# Fitting a minibinder to 3-oxoadipate enol-lactonase

This site on *Pseudomonas* 3-oxoadipate enol-lactonase posed a double chemical problem: a strand edge offered backbone groups needing hydrogen-bond partners, while the surrounding helices presented greasy side chains to shield from water.

Target sequence: MGGMWGAIAALLAPERITGLVLMDTYLGKESEAKKAYYFSLLDKLEEAGAFPEPLLDIVVPIFFRPGIDPQSPVYQAFRSALAGMNAEQLRQTVVPLGRMIFGRDDRLGLIEQLNADTTLVMCGDADIPRPPEETREMASLIGCPYVLVPEAGHIANLENPDFVSGALMTFLARVNQQQG

Starting binder: QNPFRDLMRDTMRDKFKKTYPDATVEVRVILYEPGGKGEYTPEMIIEIIEKGENVLLIILDPMLVFPLIN

All structures and binding effects were computed rather than measured.

Initially, the binder's third strand paired with the target strand spanning Gly19 to Met23. Its first helix ran from target Phe78 past Leu158 to Met169, and its second lay against target Phe63, Ile101 and Phe102. Each mutant was made from, and compared with, the incumbent, the best binder so far.

## 1. M12F+L60A

For target binding, M12F+L60A was predicted to be unfavorable. Binder Met12 had lain along target Asn157, Pro161, Val164 and Ser165; phenylalanine kept only Asn157 and reached toward Met23 and Leu168. Alanine at binder position 60 nearly lost target Met23. The ring apparently could not compensate for the packing given up.

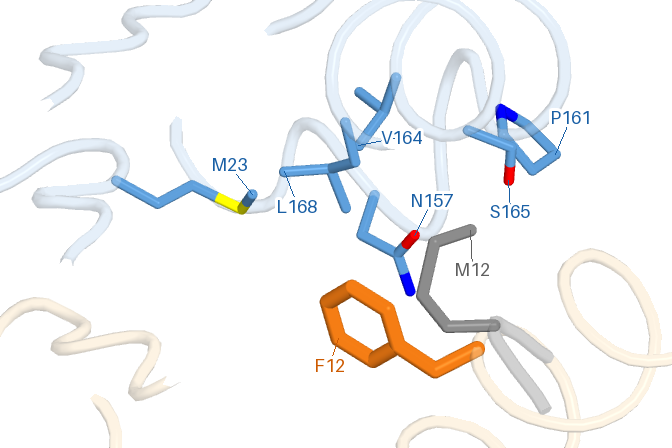
M12F, with the old side chain gray, the new one orange, and target residues including Met23, Asn157 and Pro161 blue. The close-ups each come from a single predicted structure, whose polar contacts are dashed; the discussion ignores those that don't recur across predictions.

## 2. V55T+I59L

With V55T+I59L, the binder was expected to bind equally well, so the incumbent stayed. Both positions kept their backbone hydrogen bonds to the target, which may explain the tolerance. Binder Leu59 also reached target Gly3, Gly6 and Ala7, without evident net benefit.

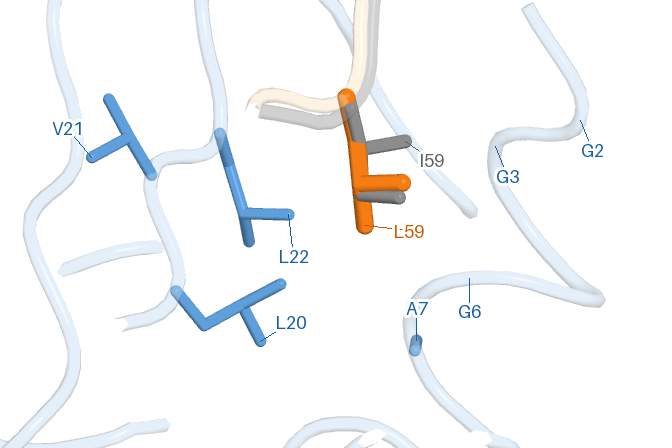
I59L beside target Gly3, Gly6, Ala7, Leu20 and Leu22.

## 3. I58L+L64S

The model suggested that I58L+L64S left affinity far lower. Binder Ile58 had rested on target Val21 and Met23, and binder Leu64 on target Phe63 and Ile155. The mutant could not be placed reliably. Leucine's weaker preference for strands and serine's polarity were both plausible causes.

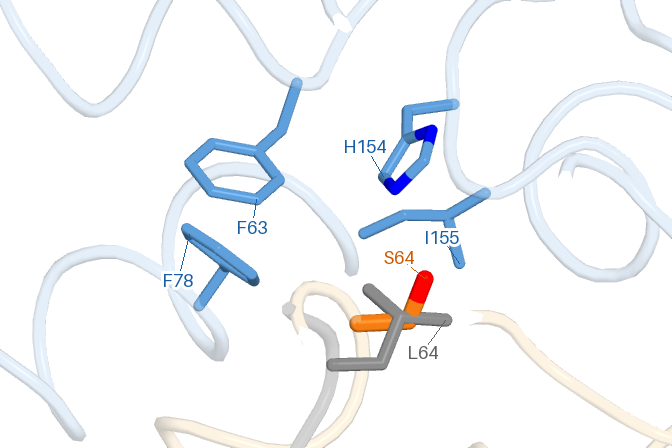
L64S with target Phe63, Phe78, His154 and Ile155.

## 4. F4R+I49L

Put simply, F4R+I49L made the modelled binder stick far less tightly. Binder Phe4 had nestled among target Ala77, Phe78, Ile155 and Leu158, while binder Ile49 met target Ile17. No trustworthy arrangement emerged, but a charge in that first, oily patch would probably be costly.

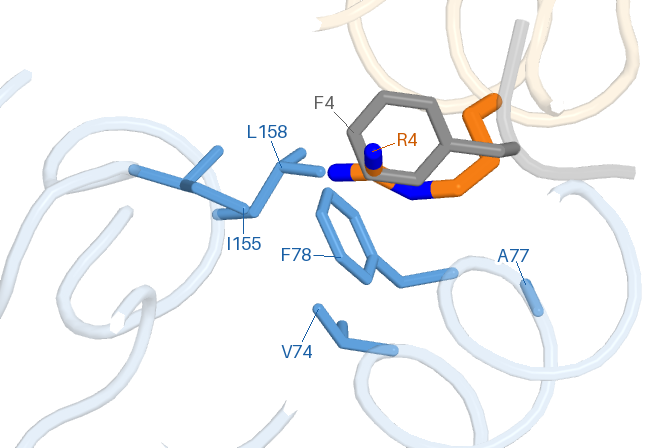
F4R laid onto the earlier pose, near target Ala77, Phe78, Ile155 and Leu158.

## 5. T11L+K15L

The prediction for T11L+K15L was strongly unfavorable. Binder Leu11 retained threonine's target neighbors, Leu158 and Pro161, and added Asn157. Replacing binder Lys15, however, removed the salt bridge to target Asp162 and its own contact with Pro161. The binder shifted, and its Lys18 took over Asp162, apparently without making up the loss.

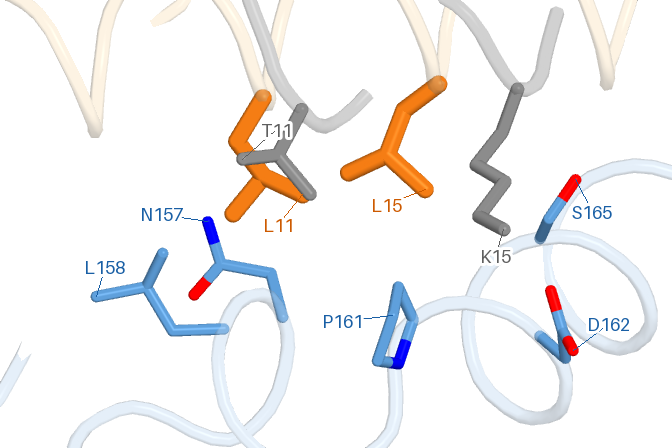
T11L+K15L facing target Leu158, Pro161, Asp162 and Ser165.

## 6. F4M+P62Y

Given F4M+P62Y, the binder was expected to bind much worse. The edits removed the Phe4 ring and replaced the binder's compact Pro62, which had touched target Ile101, with bulky tyrosine. Lost aromatic packing or crowding could have contributed, but the mutant's placement was too uncertain to tell.

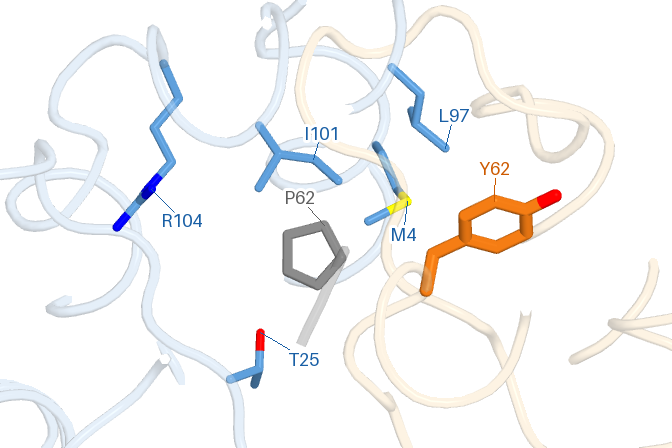
P62Y near target Thr25, Leu97, Ile101 and Arg104.

## 7. T19V+I58V

Modelling suggested that T19V+I58V raised affinity, and this mutant became the incumbent. Binder Val19 still met target Met169, and binder Val58 still met target Val21 and Met23. Elsewhere, binder Ile30 gained target Trp5 and binder Pro34 lost target Met1. These contacts explained little, although trading a hydroxyl for a methyl beside methionine may have helped. Neither edit was tested alone.

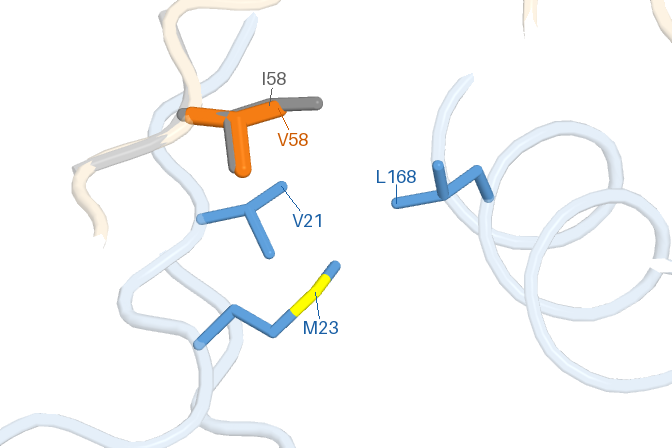
I58V against target Val21, Met23 and Leu168.

## 8. M8T+L60F

In short, M8T+L60F loosened the predicted hold on the target. Binder Met8 had leaned on target Asn157 and Leu158, which the shorter threonine only grazed. Binder Phe60 kept target Met23 and added Asn157, but binder Leu64 lost target Phe63. The losses seemingly outweighed the ring's extra reach.

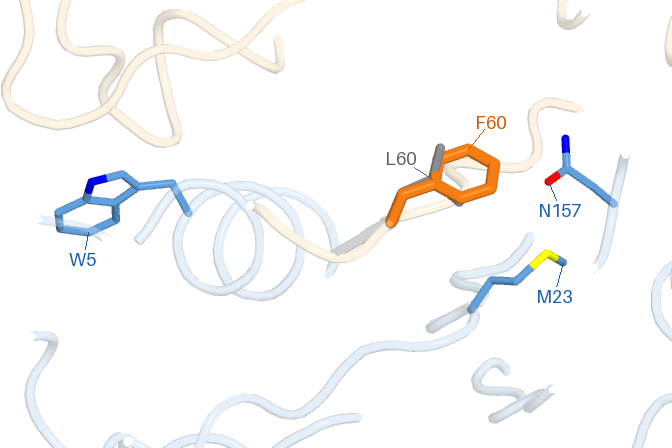
L60F with target Trp5, Met23 and Asn157.

## 9. F4H+P42M

F4H+P42M was computed to be highly unfavorable. The more polar histidine retained only a glancing touch on target Leu158 from the patch that binder Phe4 had filled. Binder position 42 left target Leu12 and merely brushed Trp5. The binder moved, with its Leu7 and Met8 losing target Leu158, suggesting that this end of the helix had come unseated.

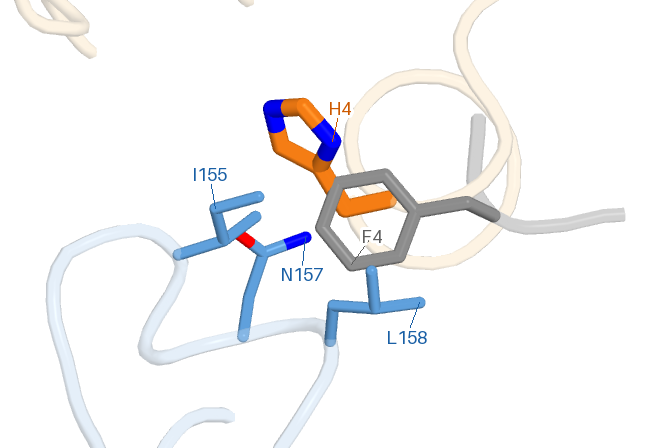
F4H, with the old binder laid onto the new pose, near target Ile155, Asn157 and Leu158.

## 10. E33S+I48V

Once E33S+I48V was made, the binder was predicted to bind better, and both edits joined T19V+I58V in the incumbent. Binder position 33 had no persistent target contact before or after, and position 48 went from none to skimming target Leu172. Binder Tyr40, Met44 and Val65 gained target Leu97, Asn157 and Ile101 respectively, while binder Ile30 and Pro67 lost target Trp5 and Leu82. The benefit may therefore have been indirect.

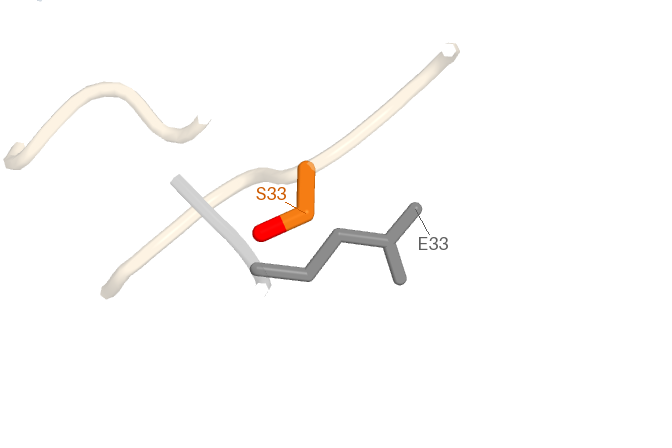
E33S, with the old binder laid onto the new pose and no target residue close enough to draw.

## 11. E39L+P67V

The model indicated that E39L+P67V left affinity much lower. Binder Glu39 had touched target Met1, and binder Pro67 target Phe78. Neither replacement held a steady contact, and the binder shifted. Proline's backbone constraint may have helped shape the second helix, though the edits could not be separated.

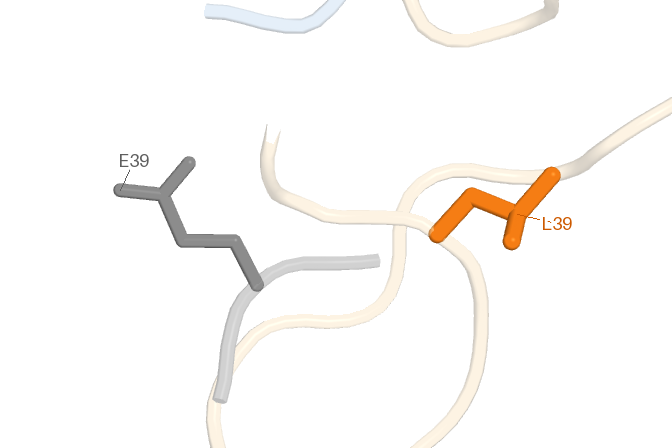
E39L, with the old binder laid onto the new pose and no target residue near enough to show.

## 12. F16L+I69E

Simply put, F16L+I69E made the predicted grip far weaker. Binder Phe16 had spanned target Ser165, Leu168 and Met169; leucine no longer reached Leu168. Binder position 69 exchanged faint contacts around target Val94 for one with Gln89. As the pose changed, binder Asn54 and Asp61 lost hydrogen bonds to target Asn176 and Thr25, which probably added to the cost.

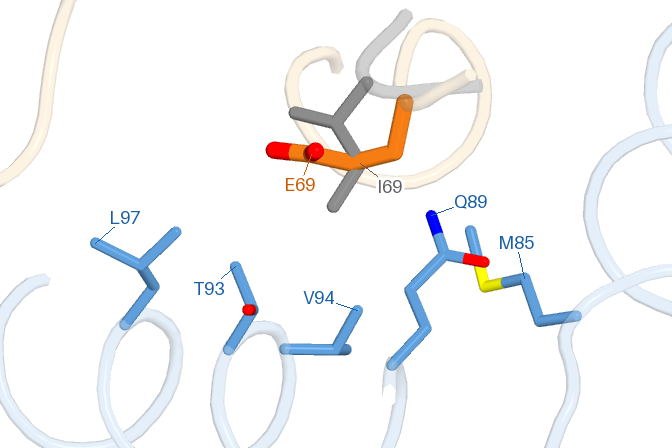
I69E near target Gln89, Thr93, Val94 and Leu97.

## 13. I59T+V65K

I59T+V65K had essentially no predicted effect and was not kept. Binder Thr59 lost target Leu20 but retained Leu22 and the backbone bonds to Val21 and Met23. As with leucine here, preserved pairing seemed sufficient. Binder position 65 moved from target Ile101 to Leu97, perhaps using lysine's hydrocarbon stem.

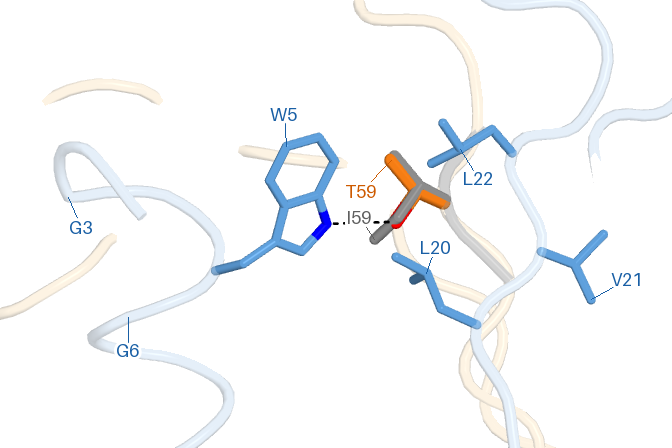
I59T alongside target Leu20, Val21 and Leu22.

## 14. F4Q+L60F

With F4Q+L60F, the binder was expected to bind far worse. Binder Gln4 abandoned the hydrophobic patch for target Ser80 and Ala81, and contacts along the first helix rearranged. Binder Phe60 again added target Asn157 to Met23. Every replacement of binder Phe4 had accompanied a large predicted loss, implicating the ring, though always alongside another edit.

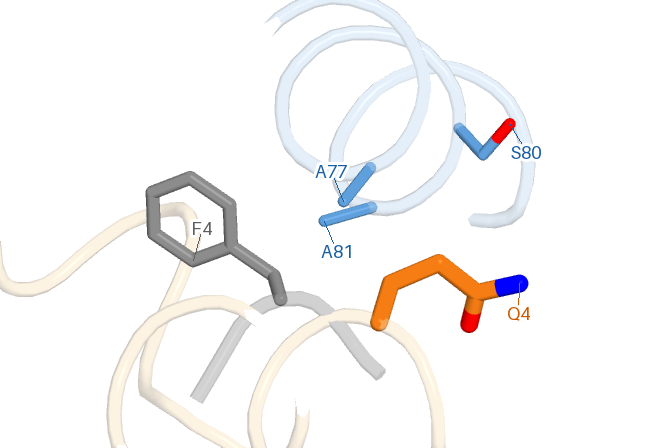
F4Q, with the old binder laid onto the new pose, beside target Ala77, Ser80 and Ala81.

## 15. I46M+V58G

According to the model, I46M+V58G left affinity far lower. Binder position 46 traded a slight touch on target Leu168 for contacts with Arg16 and Ile17. Glycine at binder position 58 lost target Met23 and scarcely reached Val21, plausibly leaving a gap and a floppier strand.

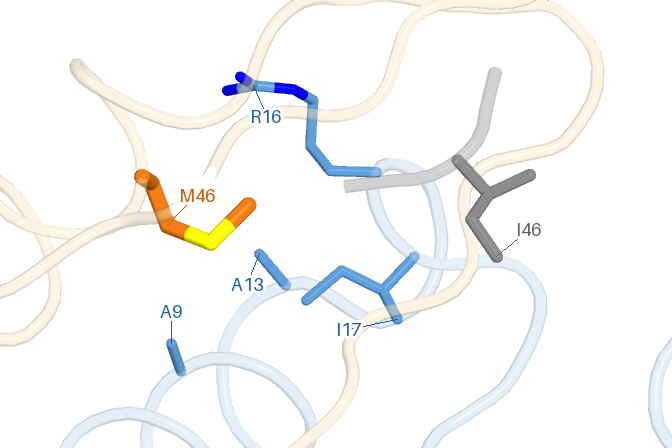
I46M, with the old binder laid onto the new pose, near target Arg16 and Ile17.

## 16. P62G+V65I

In plain terms, P62G+V65I made the modelled binder stick less tightly. Binder Pro62 and Val65 had both pressed against target Ile101, which their replacements only brushed. Binder Asp61 also lost its hydrogen bonds to target Thr25 and His154, suggesting that the neighboring proline had helped position it.

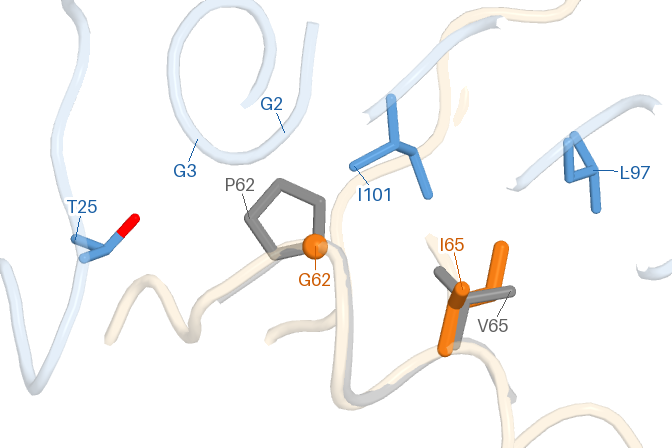
P62G+V65I with target Thr25, Leu97 and Ile101.

## What this target wants

The best design was mutant 10, carrying T19V+E33S+I48V+I58V. It was predicted to bind far better than the start, with a confidently modelled interface.

Final binder: QNPFRDLMRDTMRDKFKKVYPDATVEVRVILYSPGGKGEYTPEMIIEVIEKGENVLLVILDPMLVFPLIN

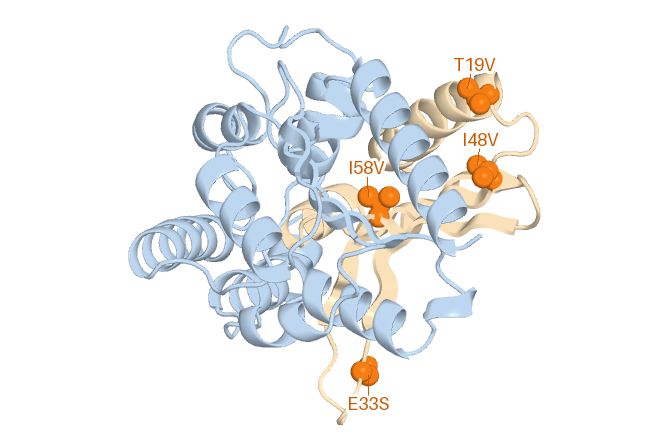
The final complex, with the target pale blue, the binder pale orange and side chains differing from the start as orange spheres.

Because edits came in pairs, preferences at single positions remained inferences. The predictions favored a binder strand paired to the target through the backbones of positions 55, 57 and 59, with a β-branched hydrophobic residue at 58. Side chains at binder positions 55, 59 and 65 were more forgiving.

On the binder's first helix, they favored aromatic Phe4 and Phe16, long, flexible Met8 and Met12, nonpolar Val19, and positive Lys15 opposite target Asp162. Beyond the strand, they favored binder Leu60 and Leu64 for hydrophobic packing, Asp61 for hydrogen bonding, and prolines at 62 and 67. They argued against replacing the ring at binder position 4, putting small polar residues at 8 or 64, or introducing glycine at 58 or 62.